Student: The target is a PE domain-containing protein from Streptosporangiaceae. Its site is mostly helical, with hydrophobic side chains flanked by polar and acidic ones. The binder is an 84-residue minibinder that faces it with two helices and their connecting loop.

Target sequence: MTQPSGGYYAALTGIRRRAQDFAEQRDYIEGERAALEQVFLQEGRPLGDDQYGAELERNLPTIKESILDAFTAYVDELESVRGRLAASADGYQAAEHAGTLPGV

Starting binder: SAEEREAAKIILAVIRRLESSDPPLEFKLDLLIRSLKAIIDAMGGGVDHLEEFKEEVEEEAEEPDEGFMERLRERAEEIIEELQ

Predicted structure:
């Protein structure tokens, strides 16, 4: 193998390690979303002892769903970053094998 | 008001989940800010304490430190007590 130098290999490994970090955080935040969903399901209903206002009671399911949707959106953002890092690493490796640098 | 107090309790539940989790602080703060926006938008008014809290979180998110989530939890607990 005459292609990789130690610097090239170390940089490529660094990019792939970074992608793995985002995958780990993606999975962790999805776990927190699921746990929060269970907390929301276990909170008291009916709320007779501690009456919410009529407006809050009507809006409560929407509030909880919007919060859970924010977690899901963040999970999707982390996956998007992971995917772009992985694609960049693959692009560098492919360009090195073809003897062409990315963006030339 | 009692409505804002109950909404603050929902935010406290979010903070407690994020406080006990491992994700980097920047992710936790972004999720908390998004959660506060969702509650404020859904309430449509009468949430002055939560609006102020969101501004505080946004300011601290610019320079976060290790004690940040604990301070935010304590602040949310104070808001709930003030709305008693």

How should I read the variants?

Tutor: Compare each with the running best. All structures and binding outcomes here are computational predictions, and none has been measured.

Student: What does Ile10Leu do, in the binder's first helix?

Tutor: Predicted affinity rises, and this variant becomes the running best. Ile10 rests against target Phe40; leucine keeps that contact and also reaches target Ile63, Lys64 and Ile67. The two residues are the same size, but leucine branches farther from the backbone, which probably suits this hydrophobic patch. Contacts shift elsewhere too, including a new hydrogen bond from binder Glu3 to target Asn59.

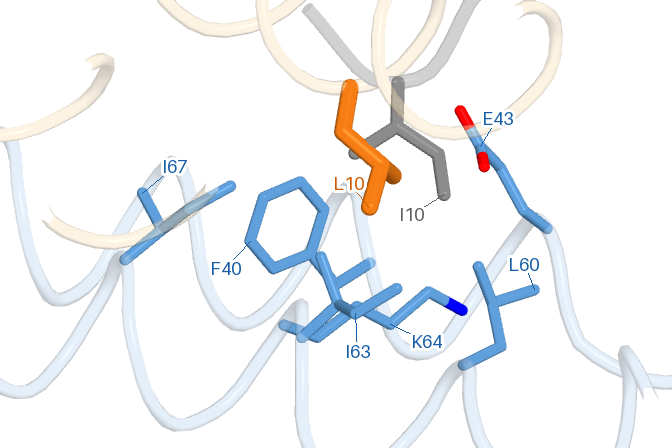
Ile10Leu, with the old side chain in gray, the new one in orange, and target residues including Phe40, Ile63, Lys64 and Ile67 in blue. Throughout, dashed lines are the polar contacts of just the one model drawn; only those that persist from model to model count as bonds in the text.

Student: And Arg17Leu, farther along that helix?

Tutor: The modelled interface deteriorates. Arg17 forms a salt bridge with target Glu32 and lies against target Leu36. Leucine touches both, plus target Ala35, but cannot pair with a charge. The added packing apparently fails to repay the lost salt bridge.

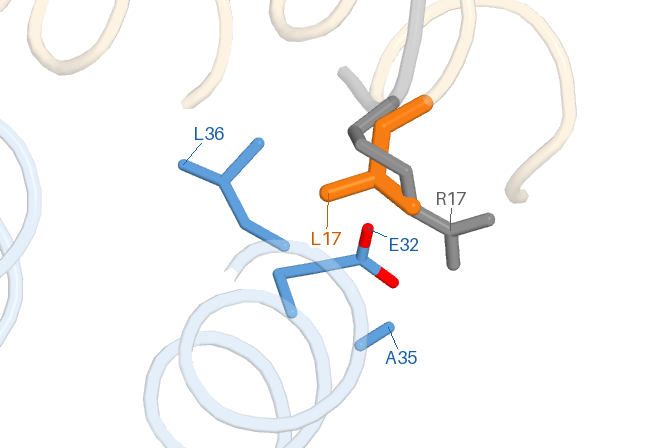
Arg17Leu beside target Glu32, Ala35 and Leu36.

Student: What about Glu6Tyr, near the start of the helix?

Tutor: Predicted binding is about the same, so Glu6 stays. Glutamate contacts target Leu56, and tyrosine adds target Leu47. An extra contact need not bring a net gain.

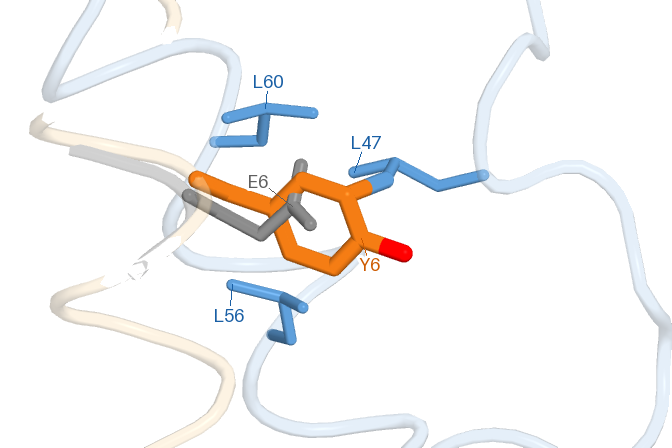
Glu6Tyr with target Leu47, Leu56 and Leu60.

Student: How does Arg17Lys fare?

Tutor: Predicted affinity falls sharply. Lysine keeps the salt bridge to target Glu32, but both it and binder Val14 are now out of contact with target Leu36. This suggests that charge alone is insufficient, and that arginine's length and shape also support the local packing.

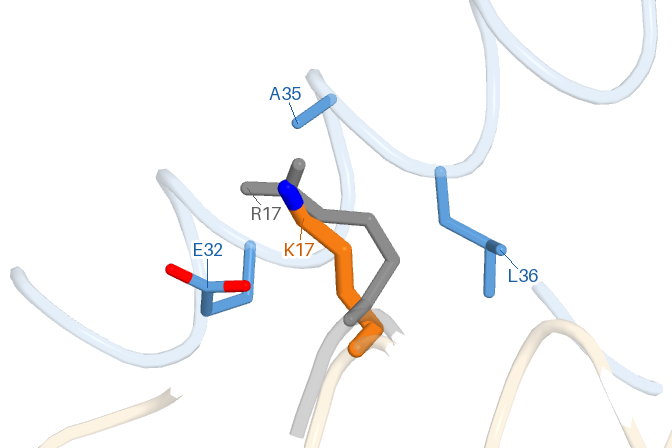
Arg17Lys near target Glu32, Ala35 and Leu36.

Student: What happens with Glu6Asp?

Tutor: The predicted effect is strongly negative. Aspartate is a carbon shorter, yet still touches target Leu56. Farther away, binder Pro23 loses target Tyr28 and binder Phe27 loses target Phe22. Aspartate's lower helix propensity may contribute, but the local contacts do not explain so large a drop.

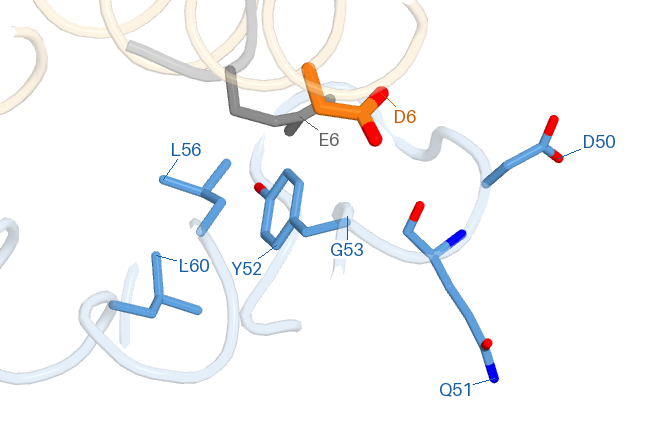
Glu6Asp among target residues including Asp50, Tyr52 and Leu56.

Student: And Val14Met, also in the first helix?

Tutor: It is predicted to impair binding greatly. Methionine meets the same target residues as valine, Leu36 and Phe71, but binder Arg17, Ser21 and Asp22 lose packing against target Leu36, Glu32 and Tyr28, respectively. The longer side chain may push its neighbours out of place.

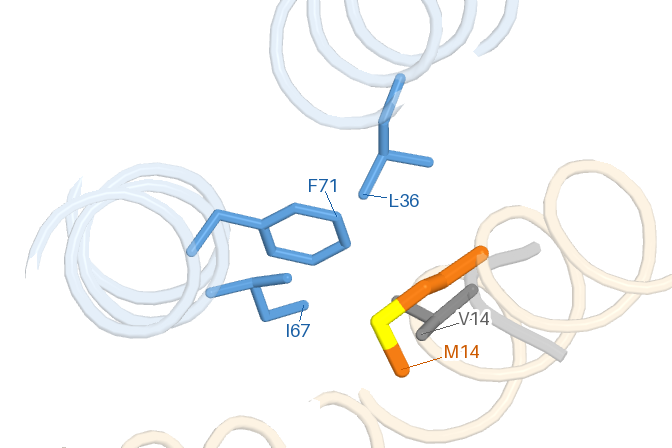
Val14Met with target Leu36, Ile67 and Phe71.

Student: In the binder's second helix, what does Asp30Arg do?

Tutor: Predicted affinity falls. Asp30 sits against target Tyr74 and hydrogen-bonds to it, whereas arginine only grazes it. A short carboxylate can accept a hydrogen bond from a tyrosine hydroxyl, and arginine seems to offer nothing equivalent here.

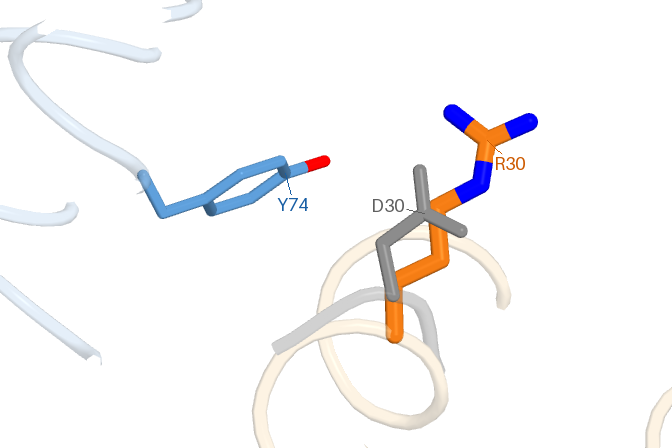
Asp30Arg next to target Tyr74.

Student: What about Ile39Lys, later in that helix?

Tutor: The modelled interface deteriorates severely. Ile39 nestles against target Ile63 and Ile67. With lysine, the binder cannot be placed reliably, so its new contacts are unknown. A likely cause is the cost of burying a charge against hydrophobic side chains.

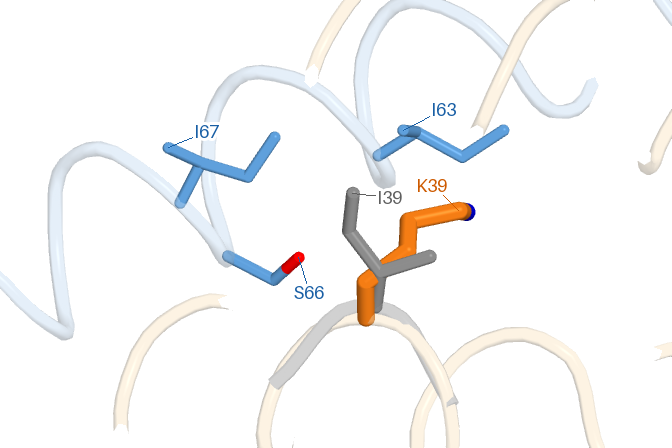
Ile39Lys with target Ile63, Ser66 and Ile67.

Student: How about Asp22Asn, in the binder's loop?

Tutor: The predicted effect is roughly neutral, and Asp22 is retained. Both residues lean on target Tyr28 and have similar shapes, so the negative charge appears to matter little.

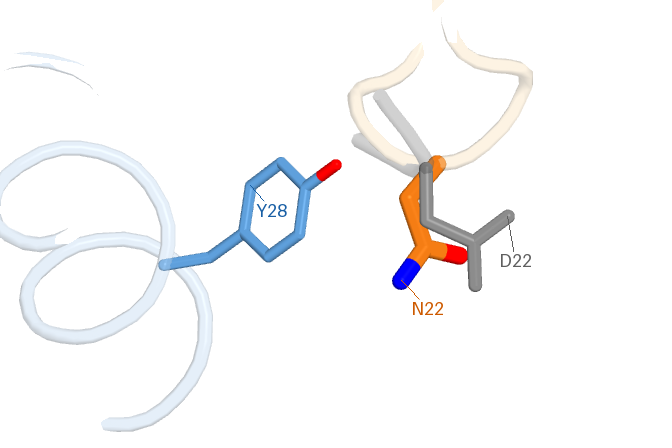
Asp22Asn beside target Tyr28.

Student: What follows from Glu3Lys, near the binder's amino terminus?

Tutor: This substitution is predicted to impair binding. Glu3 contacts target Leu56 and hydrogen-bonds to target Asn59. Lysine touches both without making that bond, and binder Phe27 loses target Phe22. The missing hydrogen bond is a plausible reason.

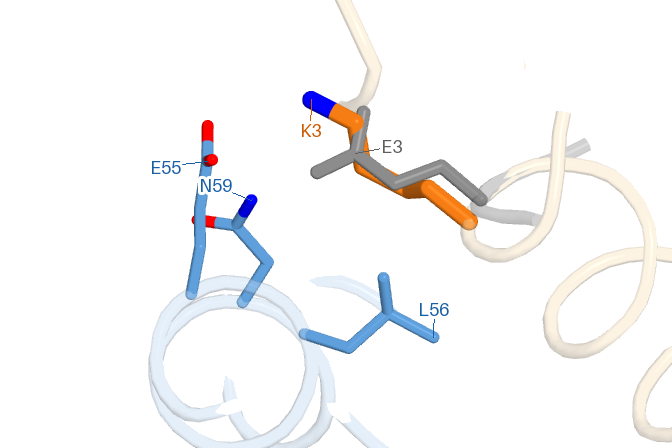
Glu3Lys with target Glu55, Leu56 and Asn59.

Student: And Ser35Arg, in the second helix?

Tutor: Predicted affinity falls steeply. Serine only brushes target Ile67 and Phe71. Arginine presses against that isoleucine, but the binder shifts: its Asp22 loses target Tyr28, its Leu31 loses target Ile29, and its Asp30 no longer hydrogen-bonds to target Tyr74. There is probably too little room for a long, charged side chain.

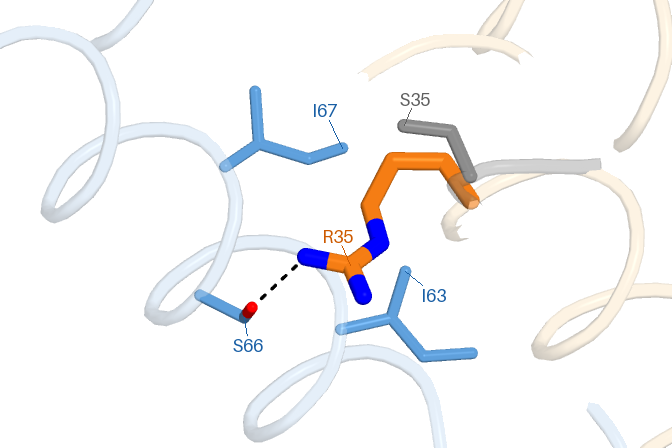
Ser35Arg, with the old binder laid onto the new pose, near target Ile63, Ser66 and Ile67.

Student: What does Leu31Phe do, one turn earlier?

Tutor: Its predicted effect is very negative. Leu31 fits among target Ile29, Phe71 and Tyr74, while the phenylalanine variant has no dependable bound arrangement. Both side chains are hydrophobic, so the larger, rigid ring is the likely problem.

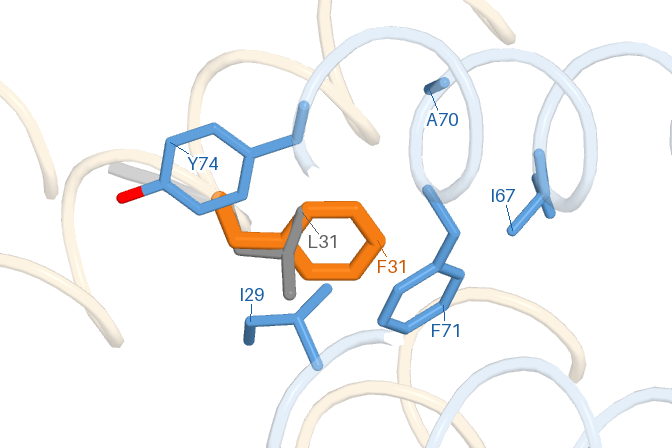
Leu31Phe amid target residues including Ile29, Phe71 and Tyr74.

Student: How does Arg17His compare with the running best?

Tutor: The modelled interface deteriorates markedly. Histidine contacts target Ala35 and Leu36, but a hydrogen bond replaces the salt bridge to target Glu32. Histidine is shorter and usually neutral. Together with leucine and lysine, it suggests that this position needs arginine's combination of charge and reach.

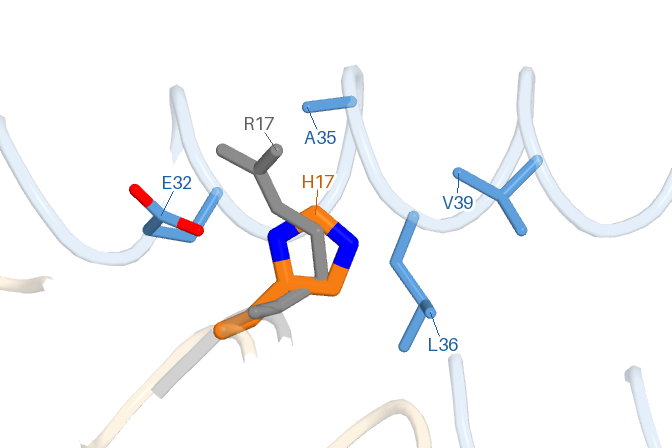
Arg17His with target Glu32, Ala35, Leu36 and Val39.

Student: What about Ser35Trp?

Tutor: It is predicted to impair binding severely. Serine's light touch on target Ile67 and Phe71 gives way to a complex too uncertain to read contacts from. As with arginine, bulk is the probable cause. A residue that makes little contact does not necessarily have free space around it.

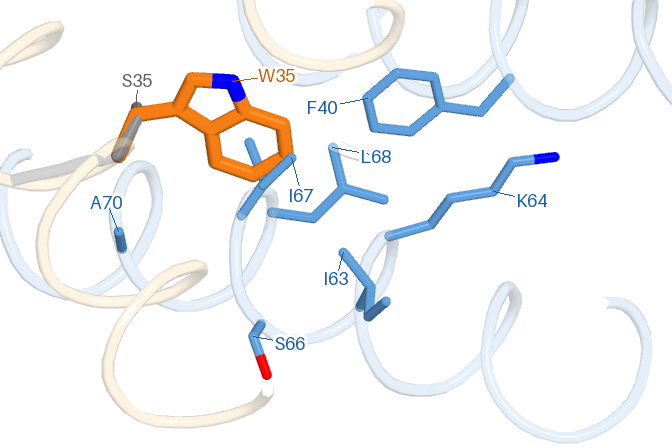
Ser35Trp, laid onto the earlier design's pose, with target residues including Phe40, Ile63, Ile67 and Ala70.

Student: And Leu10Glu, back in the first helix?

Tutor: There is a large fall in predicted affinity. Leu10 lies among target Phe40, Ile63, Lys64 and Ile67, and with glutamate no trustworthy placement emerges. Despite the nearby lysine, this mostly nonpolar patch probably cannot compensate for stripping water from a carboxylate.

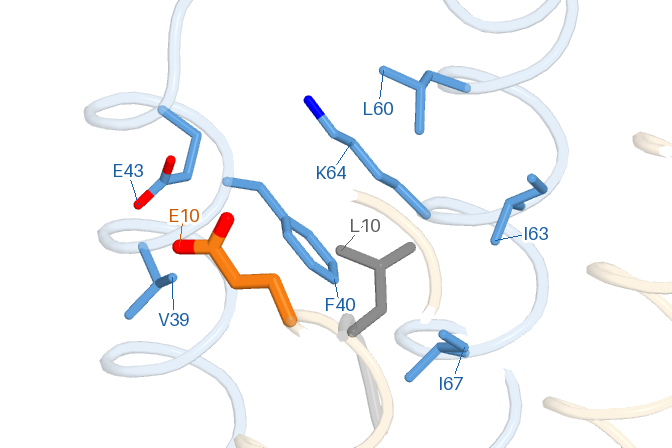
Leu10Glu with target residues including Phe40, Ile63, Lys64 and Ile67.

Student: What happens with Arg34Lys, in the second helix?

Tutor: The predicted effect is negative. Arg34 lies along target Tyr74 and forms a salt bridge with target Glu77. Lysine keeps the tyrosine contact but loses the bridge, perhaps because it is shorter. The distant hydrogen bond between binder Glu3 and target Asn59 also disappears.

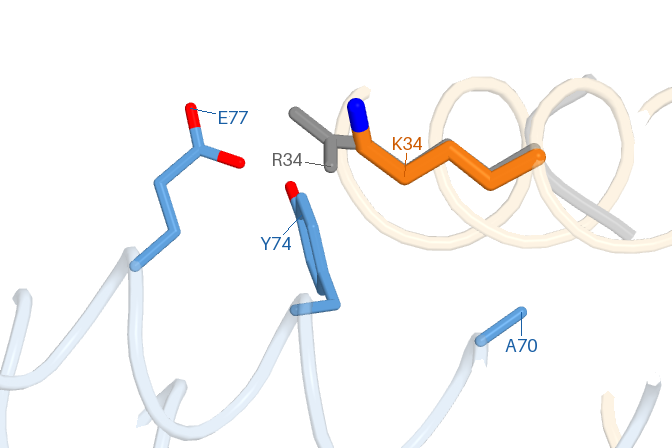
Arg34Lys beside target Ala70, Tyr74 and Glu77.

Student: How does Asp30Leu turn out?

Tutor: The modelled interface deteriorates greatly, leaving the binder's position uncertain. Leucine branches much as aspartate does, but its side chain cannot hydrogen-bond to target Tyr74. That may be only part of the explanation, since arginine also loses the bond at a smaller cost.

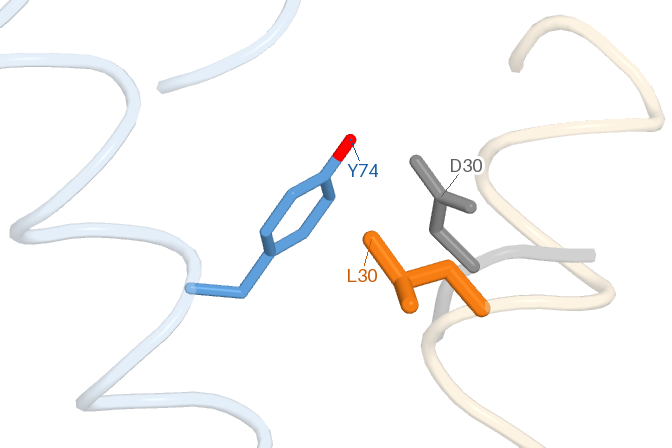
Asp30Leu next to target Tyr74.

Student: What about Phe27Thr, near the start of the second helix?

Tutor: It is predicted to improve binding, and it joins Leu10 in the running best. Phe27 contacts target Phe22, Gln25, Tyr74 and Leu78. Threonine keeps only the tyrosine, and binder Asp30 loses its hydrogen bond to that residue, so the bond appears dispensable here. These contacts do not explain the gain, though a smaller side chain might relieve crowding.

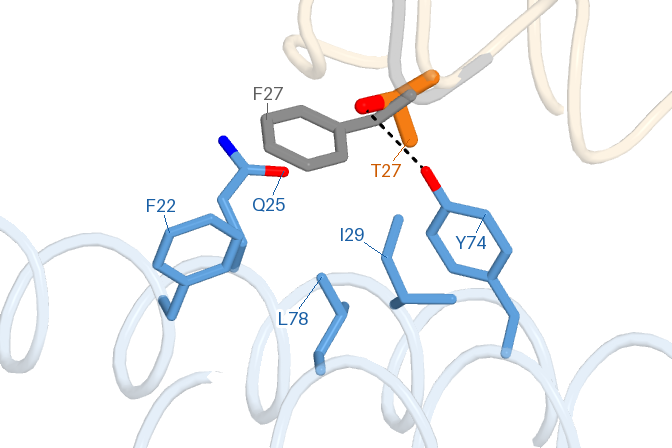
Phe27Thr with target Phe22, Gln25, Ile29, Tyr74 and Leu78.

Student: And Pro23Leu, in the loop?

Tutor: The modelled interface improves, and the substitution is carried forward. Leucine contacts target Tyr28 and Ile29, as proline does, while binder Ser21 and Asp22 lose packing against target Glu32 and Tyr28, respectively. The contacts alone give no clear reason. Leucine may cover this nonpolar surface better, or removing proline may let the loop relax.

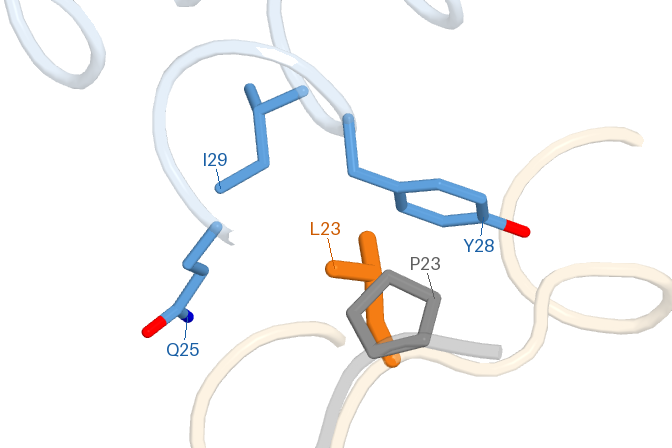
Pro23Leu near target Gln25, Tyr28 and Ile29.

Student: Which design is best overall?

Tutor: The one carrying Ile10Leu/Pro23Leu/Phe27Thr. Its predicted binding is far better than that of the starting design, and its interface is modelled with confidence. In that model, binder Thr27 hydrogen-bonds to target Gln25, and binder Asp22 makes a backbone hydrogen bond with target Tyr28.

Final binder: SAEEREAAKLILAVIRRLESSDLPLETKLDLLIRSLKAIIDAMGGGVDHLEEFKEEVEEEAEEPDEGFMERLRERAEEIIEELQ

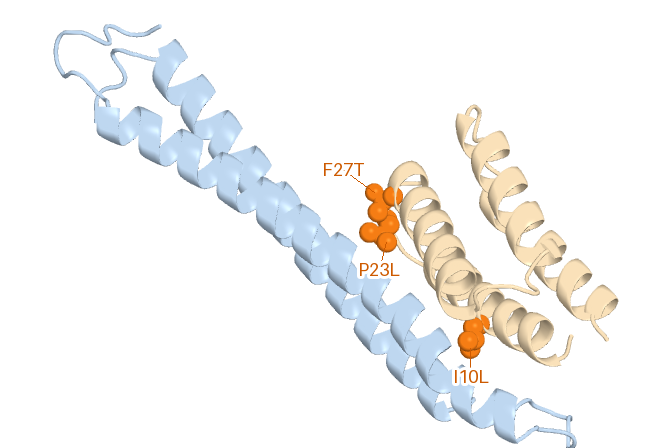
The final complex, with the target in pale blue, the binder in pale orange, and the side chains changed by Ile10Leu/Pro23Leu/Phe27Thr as orange spheres.

Student: So what does this target want from a binder?

Tutor: The predictions favor a hydrophobic centre built from aliphatic side chains of closely matched size. Binder Leu10 meets target Phe40, Ile63 and Ile67; binder Val14 meets target Leu36 and Phe71; binder Leu31 meets target Ile29, Phe71 and Tyr74; and binder Ile39 meets target Ile63 and Ile67. In the loop, they prefer Leu23 against target Tyr28 and Ile29.

Around that centre, they favor arginines at binder positions 17 and 34, paired with target Glu32 and Glu77, along with binder Glu3 near target Asn59 and binder Asp30 beside target Tyr74. Small residues suit binder positions 27 and 35, threonine and serine respectively. Binder position 22 tolerates asparagine, and position 6 tolerates tyrosine but not aspartate.

In the binder, the predictions argue against charges at 10 and 39, extra bulk at 14, 31 and 35, and treating lysine as interchangeable with arginine. Throughout, fit and chemistry seem to matter more than how many target residues a side chain touches.